# Substitutions in a nanobody against a Zobellella metal-binding protein

The target was a metal-binding protein from Zobellella, possibly a single domain of it.

Target sequence: MVQQRRLFNPETEMTHAHDLLHTLLAHARPVPATHIHAFVAERFGKAARFCTCSHQDLSLDELLPIMQAKGKLVLTEQGWQLNFAEVCAH

Starting nanobody, numbered sequentially along the chain: EVQLVESGGGLVQPGGSLTLSCAASGSSYILLLMAWYRQAPGKKRELVAGINTDGVTQYADSVKGRFTISRDNAKNSVYLQMNSLRAEDTAVYYCAVIYEDSGLRIHWGQGTLVTVSS

Folding the sequences together gives this model.
């Protein structure tokens, strides 16, 4: 196995999932499912890759189901939004 | 730095009403979410209602139609109107505010007791 980082070079360092969660909370309104890719690209770049504590090198399409399964995000007819119940879980 | 002043708890009969209030002070942070949580003896703390800066709300299923959350952004205040109170609503109610300071931060109030009893 390569001893150096093998995921990305430093210029393309991954965006942590909590940055997306913060951005969605600050945006306040649900982001429709048809618009979530444009919303994310505008704020993090079209080439953005994501990570969590447990996962590396995720596309947005891979990240969203993980955050939904962890209960951090919800998807309704109005779109993606932060799950308020899980923000304050201690 | 952030301070929360909660009020409005007390003893009330079943079917009664209470209004909880919480004012946040001492901070220049934007309060992204203001919320009420509750904890009954022997149970986990649970969300009752939350409201963000744009007025989008979320409610626990057990309180929908009976409780209404509102906020006054100019006063950094959040209110919980509780109607049609039941014995199972008895709990310590906590105000919470969520803001960004190098990540999401949560600040909790000290709690106010609501007792619904004959």
């Amino acid at each position: 196995m390569v001893q150096q980082r093998r995921l990305f070079n430093p210029e393309t360092e991954m965006t942590h999932a909590h940055d997306l969660l913060h951005t969605l909370l600050a945006h306040a309104r649900p982001v429709p499912a048809t618009h979530i890719h444009a919303f994310v690209a505008e704020r993090f770049g079209k080439a953005a890759r994501f990570c969590t504590c447990s996962h590396q090198d995720l596309s947005l399409d891979e990240l969203l189901p993980i955050m939904q399964a962890k209960g951090k995000l919800v998807l309704t007819e109005q779109g993606w939004q932060l799950n308020f119940a899980e923000v304050c879980a201690h | 730095e952030v301070q929360l002043v909660e009020s409005g708890g007390g003893l009330v009969q079943p079917g009664g009403s209470l209004t909880l209030s919480c004012a946040a002070s001492g901070s220049s942070y934007i309060l992204l979410l203001m919320a009420w949580y509750r904890q009954a003896p022997g149970k986990k703390r649970e969300l009752v209602a939350g409201i963000n800066t744009d007025g989008v709300t979320q409610y626990a299923d057990s309180v929908k139609g009976r409780f209404t959350i509102s906020r006054d952004n100019a006063k950094n205040s959040v209110y919980l109107q509780m109607n049609s109170l039941r014995a199972e609503d008895t709990a310590v109610y906590y105000c919470a505010v969520i803001y960004e300071d190098s990540g999401l931060r949560i600040h909790w109030g000290q709690g106010t007791l609501v007792t619904v009893s004959s």

All structures and binding outcomes described here were computed, not measured.

## V to Y at position 56

The binder's V56, in CDR2, only grazed target A28, P30, Q81 and F84. Relative to the starting design, Y strengthened the predicted association, and this mutant became the working design.

Y56 packed against target P30, Q81 and F84 and hydrogen-bonded to Q81. The larger side chain probably reached surface that V could not, outweighing losses elsewhere that included the salt bridge from binder D54 to target R29.

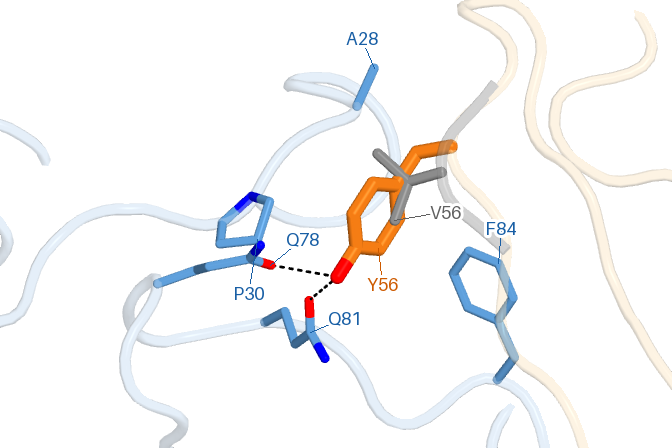
V (gray) to Y (orange) at position 56, with target A28, P30, Q81 and F84 in blue. Each close-up shows one of several predicted models, with close polar atoms joined by dashes; the text counts only contacts that most of the models share.

## G to V at position 50 and N to H at position 52

In CDR2, G50 lightly touched target F84, and N52 brushed A28 and F84. The pair was predicted to reduce affinity and was dropped.

The mutant had no reliable pose. Added bulk may have crowded target F84, but neither substitution could be blamed individually.

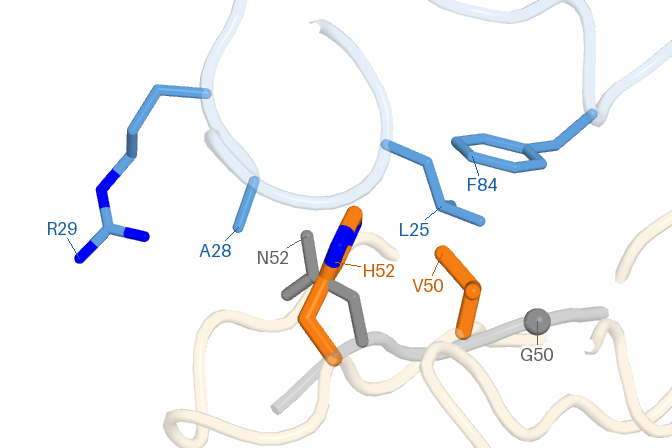
G to V at position 50 and N to H at position 52, with target L25, A28, R29 and F84.

## L to I at position 104

L104, in CDR3, rested on the target's helical residues H22 and L25. Following substitution with I, the nanobody was expected to bind more weakly, so L stayed.

I104 kept H22 but lost L25, while other contacts rearranged. Branching closer to the backbone probably fitted this helix less well.

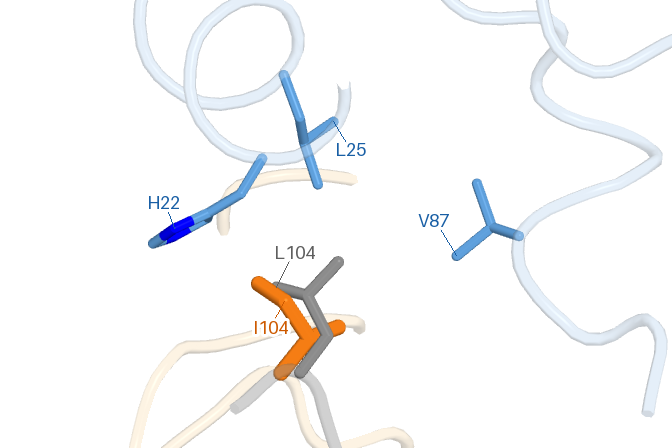
L to I at position 104, with target H22, L25 and V87.

## L to S at position 33

L33, in CDR1, packed against target F84. With S, computed binding came out weaker than for the working design, which kept L.

S33 still met F84, but the pose shifted and binder L32 lost target L25. A larger nonpolar side chain seemed to help seat the nanobody.

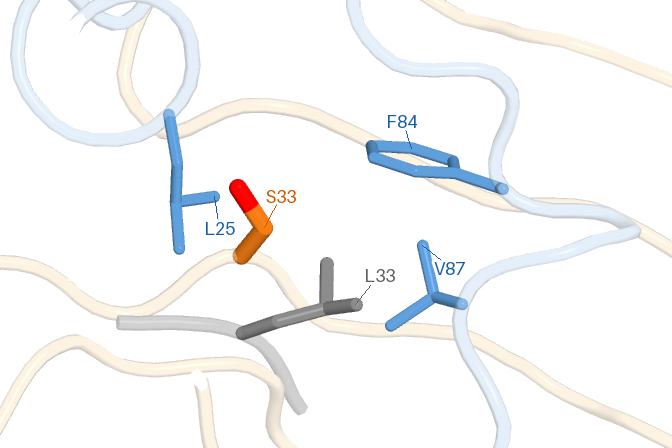
L to S at position 33, with target L25, F84 and V87.

## I to L at position 106

I106, in CDR3, contacted target C88. According to the model, L likely enhanced binding, and it joined Y56 in the working design.

L106 reached both V87 and C88 on the target. Binder L32 and I98 picked up target A26 and L25, respectively, and the D54 salt bridge returned, although Y56 lost its hydrogen bond. Moving the branch away from the backbone may have let the wider interface settle.

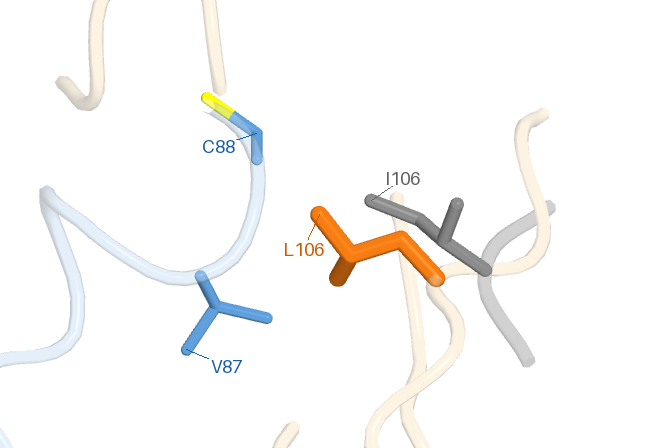
I to L at position 106, with target V87 and C88.

## Q to F at position 58

Q58, in CDR2, hydrogen-bonded to the backbone of target L82 and F84 and also packed against F84. Relative to the working design, F greatly weakened the predicted association and was rejected.

No dependable pose emerged. A phenyl ring cannot replace an amide's hydrogen bonds, which likely explained the loss.

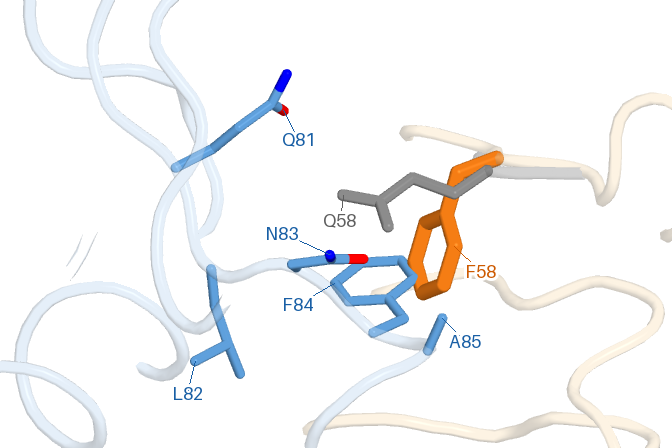
Q to F at position 58, overlaid on the earlier pose, with target L82, N83 and F84.

## Q to T at position 58 and G to T at position 103

Q58 held the target backbone at L82 and F84, while G103, in CDR3, skimmed target H18 and H22. The prediction marked this pair as strongly affinity-reducing, and neither was kept.

The model could not place the mutant with confidence. T is polar but may have been too short to bridge from position 58, although the pairing left its share uncertain.

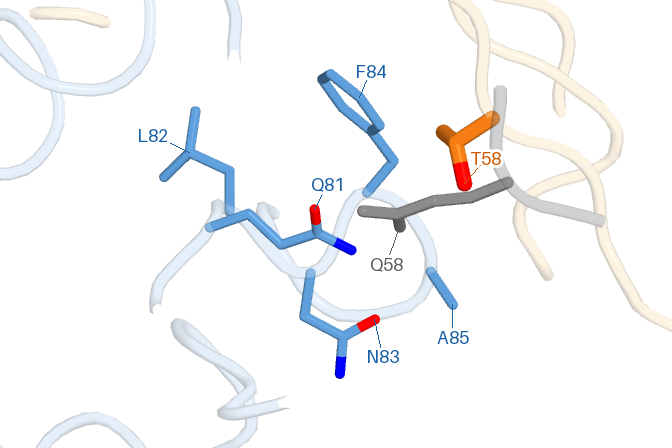
Q to T at position 58, with target L82, N83 and F84.

## L to S at position 32 and L to G at position 33

In CDR1, L32 covered target L25 and A26, and L33 covered L25 and F84. Following both substitutions, the nanobody was predicted to bind far more weakly, so both leucines remained.

The pose became uncertain. Removing two adjacent nonpolar side chains probably stripped away much of the packing over this hydrophobic patch.

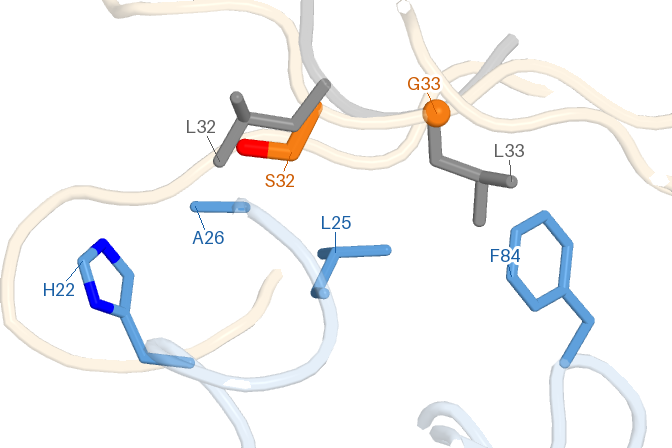
L to S at position 32 and L to G at position 33, with target H22, L25, A26 and F84.

## I to V at position 98 and G to Y at position 103

In CDR3, I98 packed against target L25 and V87, while G103 hardly reached H18 and H22. With both substitutions, modelled binding came out about equal to that of the working design, which was left unchanged.

V98 retained only L25, whereas Y103 lay against target H18 and hydrogen-bonded to D19. A loss and a gain may have cancelled, or neither mattered much.

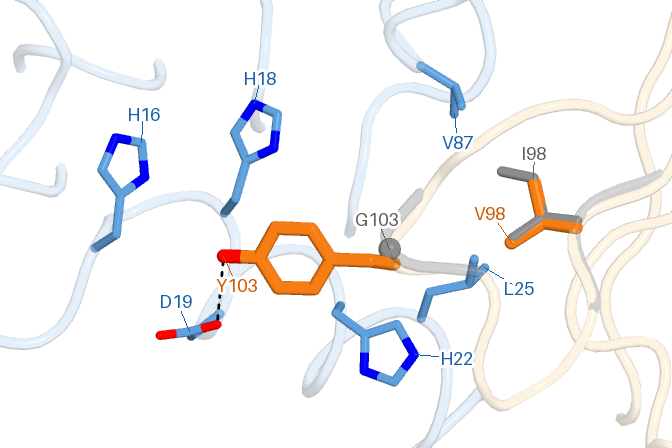
I to V at position 98 and G to Y at position 103, with target H18, D19, L25 and V87.

## Q to I at position 58 and L to I at position 106

Q58 bonded to the backbone of target L82 and F84, and L106 touched target V87 and C88. By the model's account, the pair likely diminished binding severely, and it was discarded.

There was no trustworthy pose. I had already proved less favorable at position 106, and losing the amide at position 58 probably added a heavier penalty.

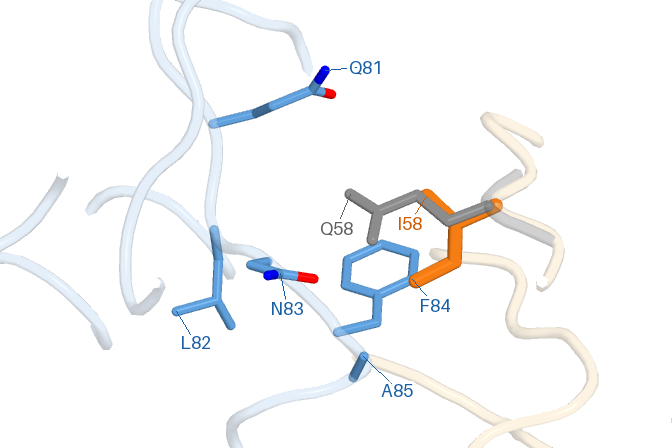
Q to I at position 58, overlaid on the earlier pose, with target L82, N83 and F84.

## G to W at position 103

G103 made only glancing contact with target H18 and H22. Relative to the working design, W left the predicted association essentially unaltered, so G stayed.

W103 packed against H18, as Y had. This position apparently had room for a large ring but gained little from it.

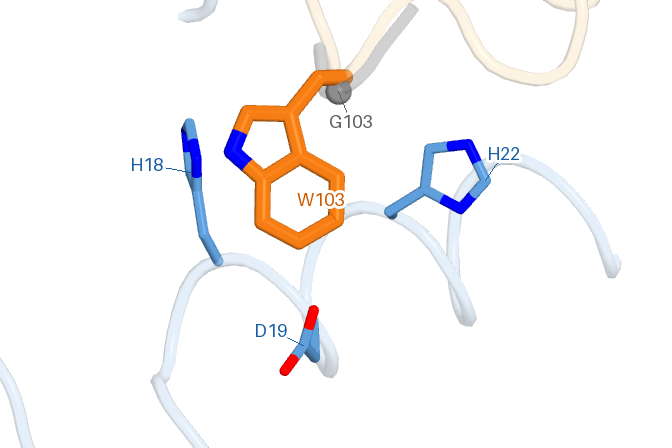
G to W at position 103, with target H18, D19 and H22.

## L to M at position 106

L106 sat against target V87 and C88. The substitution was computed to be roughly affinity-neutral and was not adopted.

M106 contacted only C88, like the less favorable I, so reaching V87 could not by itself explain the ranking. L and M both lack a branch next to the backbone, which may have mattered more.

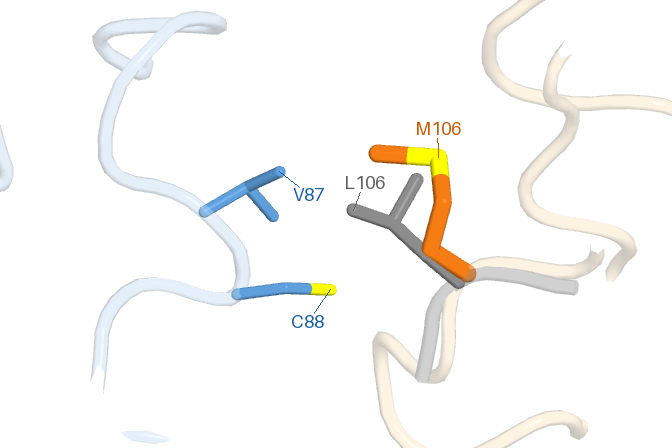
L to M at position 106, with target V87 and C88.

## L to V at position 104

In the working design, L104 now packed against target H18, L21 and H22. Following substitution with V, the nanobody was expected to bind much more weakly, and L was retained.

No convincing pose was found. V is shorter than L and branches early, so it probably could not reach along the helix in the same way.

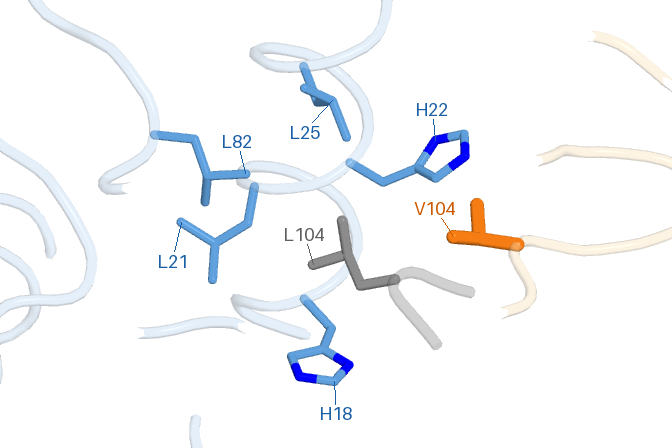
L to V at position 104, overlaid on the earlier pose, with target H18, L21, H22 and L25.

## G to D at position 50

G50 lay just within reach of target F84. With D, predicted binding came out far weaker than for the working design, which kept G.

The mutant could not be positioned reliably. D likely pushed both bulk and charge into a tight space beside the aromatic ring, consistent with the earlier mutant carrying V here.

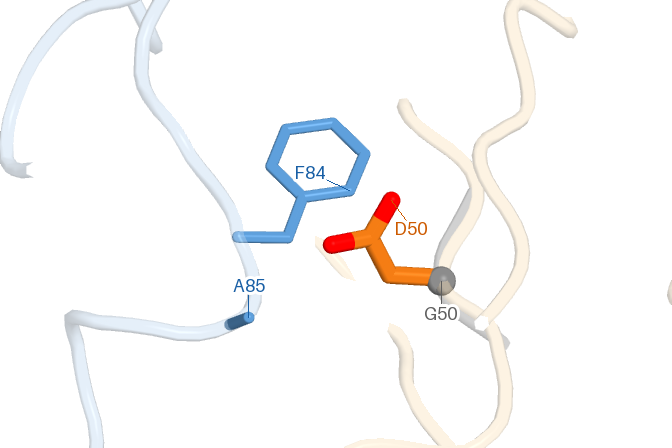
G to D at position 50, overlaid on the earlier pose, with target F84 and A85.

## L to A at position 104

L104 spanned target H18, L21 and H22. The model indicated that A likely diminished binding sharply, and the mutant was set aside.

A104 merely brushed target H22 and V87. Together with I and V, this suggested that the site needed both the size and the shape of L.

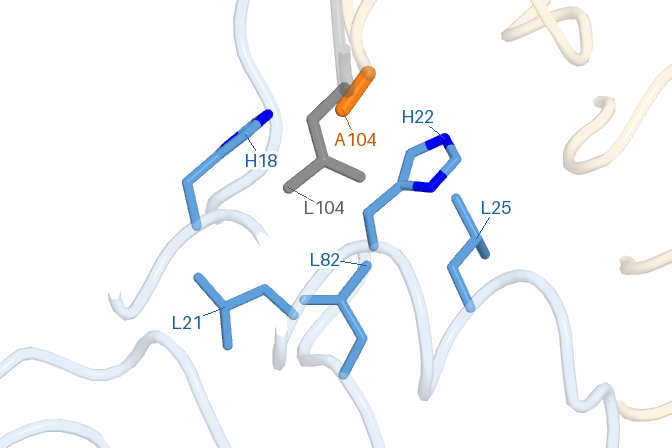
L to A at position 104, with target H18, L21, H22 and L25.

## Q to M at position 58

Q58 lay against target F84 and bonded to the backbone there and at L82. Relative to the working design, M greatly weakened the computed association, so Q remained.

The pose was again unreliable. M resembles Q in length and flexibility but lacks its amide, making this the clearest hint that the hydrogen bonds mattered.

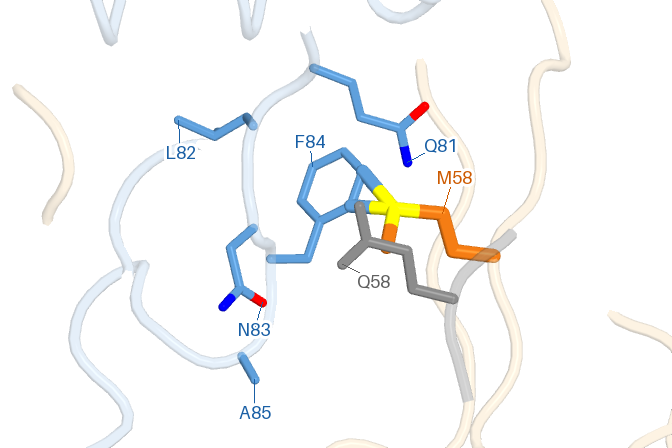
Q to M at position 58, with target L82, N83 and F84.

## Y to F at position 56

By this stage, Y56 packed only against target P30. The prediction for F was about affinity-neutral, and Y was kept.

F56 contacted target R29 and P30. Since the hydroxyl was dispensable here, the earlier advantage over V probably came from the ring.

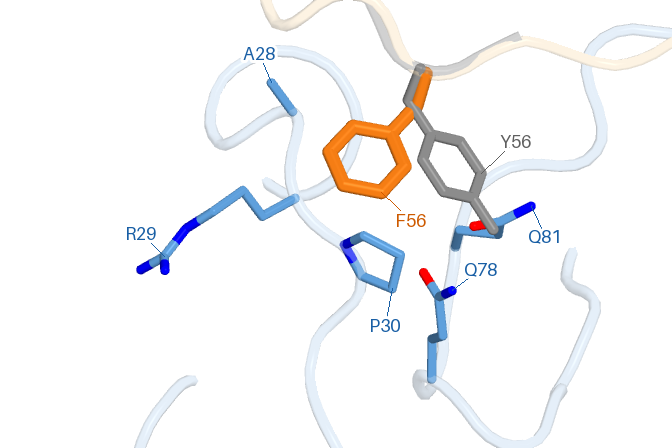
Y to F at position 56, with target R29, P30 and Q81.

## Y to S at position 29 and N to T at position 52

Binder Y29, in CDR1, had no consistent target contact, while N52 packed against target A28 and hydrogen-bonded to its backbone. Following both substitutions, the nanobody was predicted to bind far more strongly, and both entered the working design.

T52 preserved the A28 interactions and added packing against target F84, although binder L104 lost target H18. S29 formed no stable contact either. T offers a hydroxyl for the backbone and a methyl for nonpolar packing, a plausible source of the gain, but an indirect effect of S29 could not be excluded.

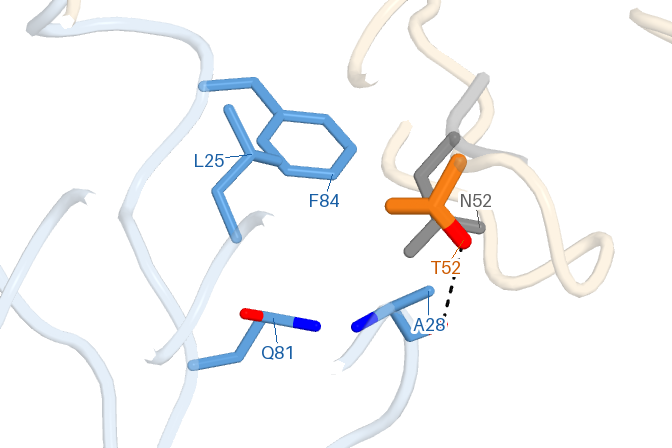
N to T at position 52, with target L25, A28, Q81 and F84.

## I to L at position 98

I98 touched target L25 and V87. With L, computed binding came out about level with the working design, so I stayed.

L98 kept L25 and lost V87, while binder L104 regained target H18. The V87 contact from this position appeared expendable.

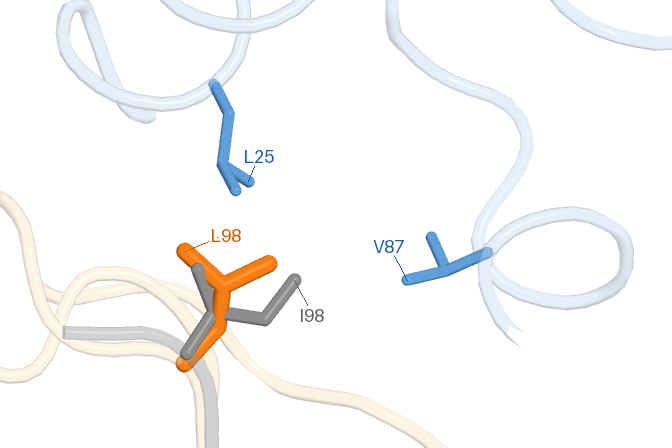
I to L at position 98, with target L25 and V87.

## The final design and what the target favored

The best design combined Y to S at position 29, N to T at position 52, V to Y at position 56 and I to L at position 106. Its interface was modelled confidently, and its predicted binding was far better than that of the starting nanobody.

Final sequence: EVQLVESGGGLVQPGGSLTLSCAASGSSSILLLMAWYRQAPGKKRELVAGITTDGYTQYADSVKGRFTISRDNAKNSVYLQMNSLRAEDTAVYYCAVIYEDSGLRLHWGQGTLVTVSS

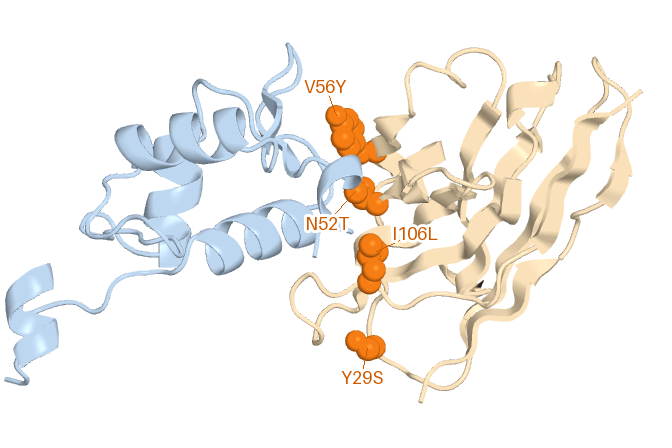
The final complex, with the target pale blue, the binder pale orange and side chains that differ from the start as orange spheres.

The predictions favored a binder that combined hydrogen bonds to the target's backbone with close nonpolar packing. Around target F84, that meant Q at binder position 58 to bond with L82 and F84, G at position 50 to leave room, and L at positions 32 and 33 to cover target L25, A26 and F84. T at position 52, bonded to target A28, was favored in combination with S at position 29.

Elsewhere, the model preferred L at position 104 against target L21 and H22, an aromatic ring at position 56 against target P30, and L or M at position 106 beside target C88. Positions 98 and 103 were more permissive, accepting similar aliphatic residues and large rings, respectively, without clear benefit. The predictions argued against replacing the amide at position 58, adding bulk or charge at position 50, shrinking the two CDR1 leucines, shortening position 104, or branching next to the backbone at positions 104 and 106.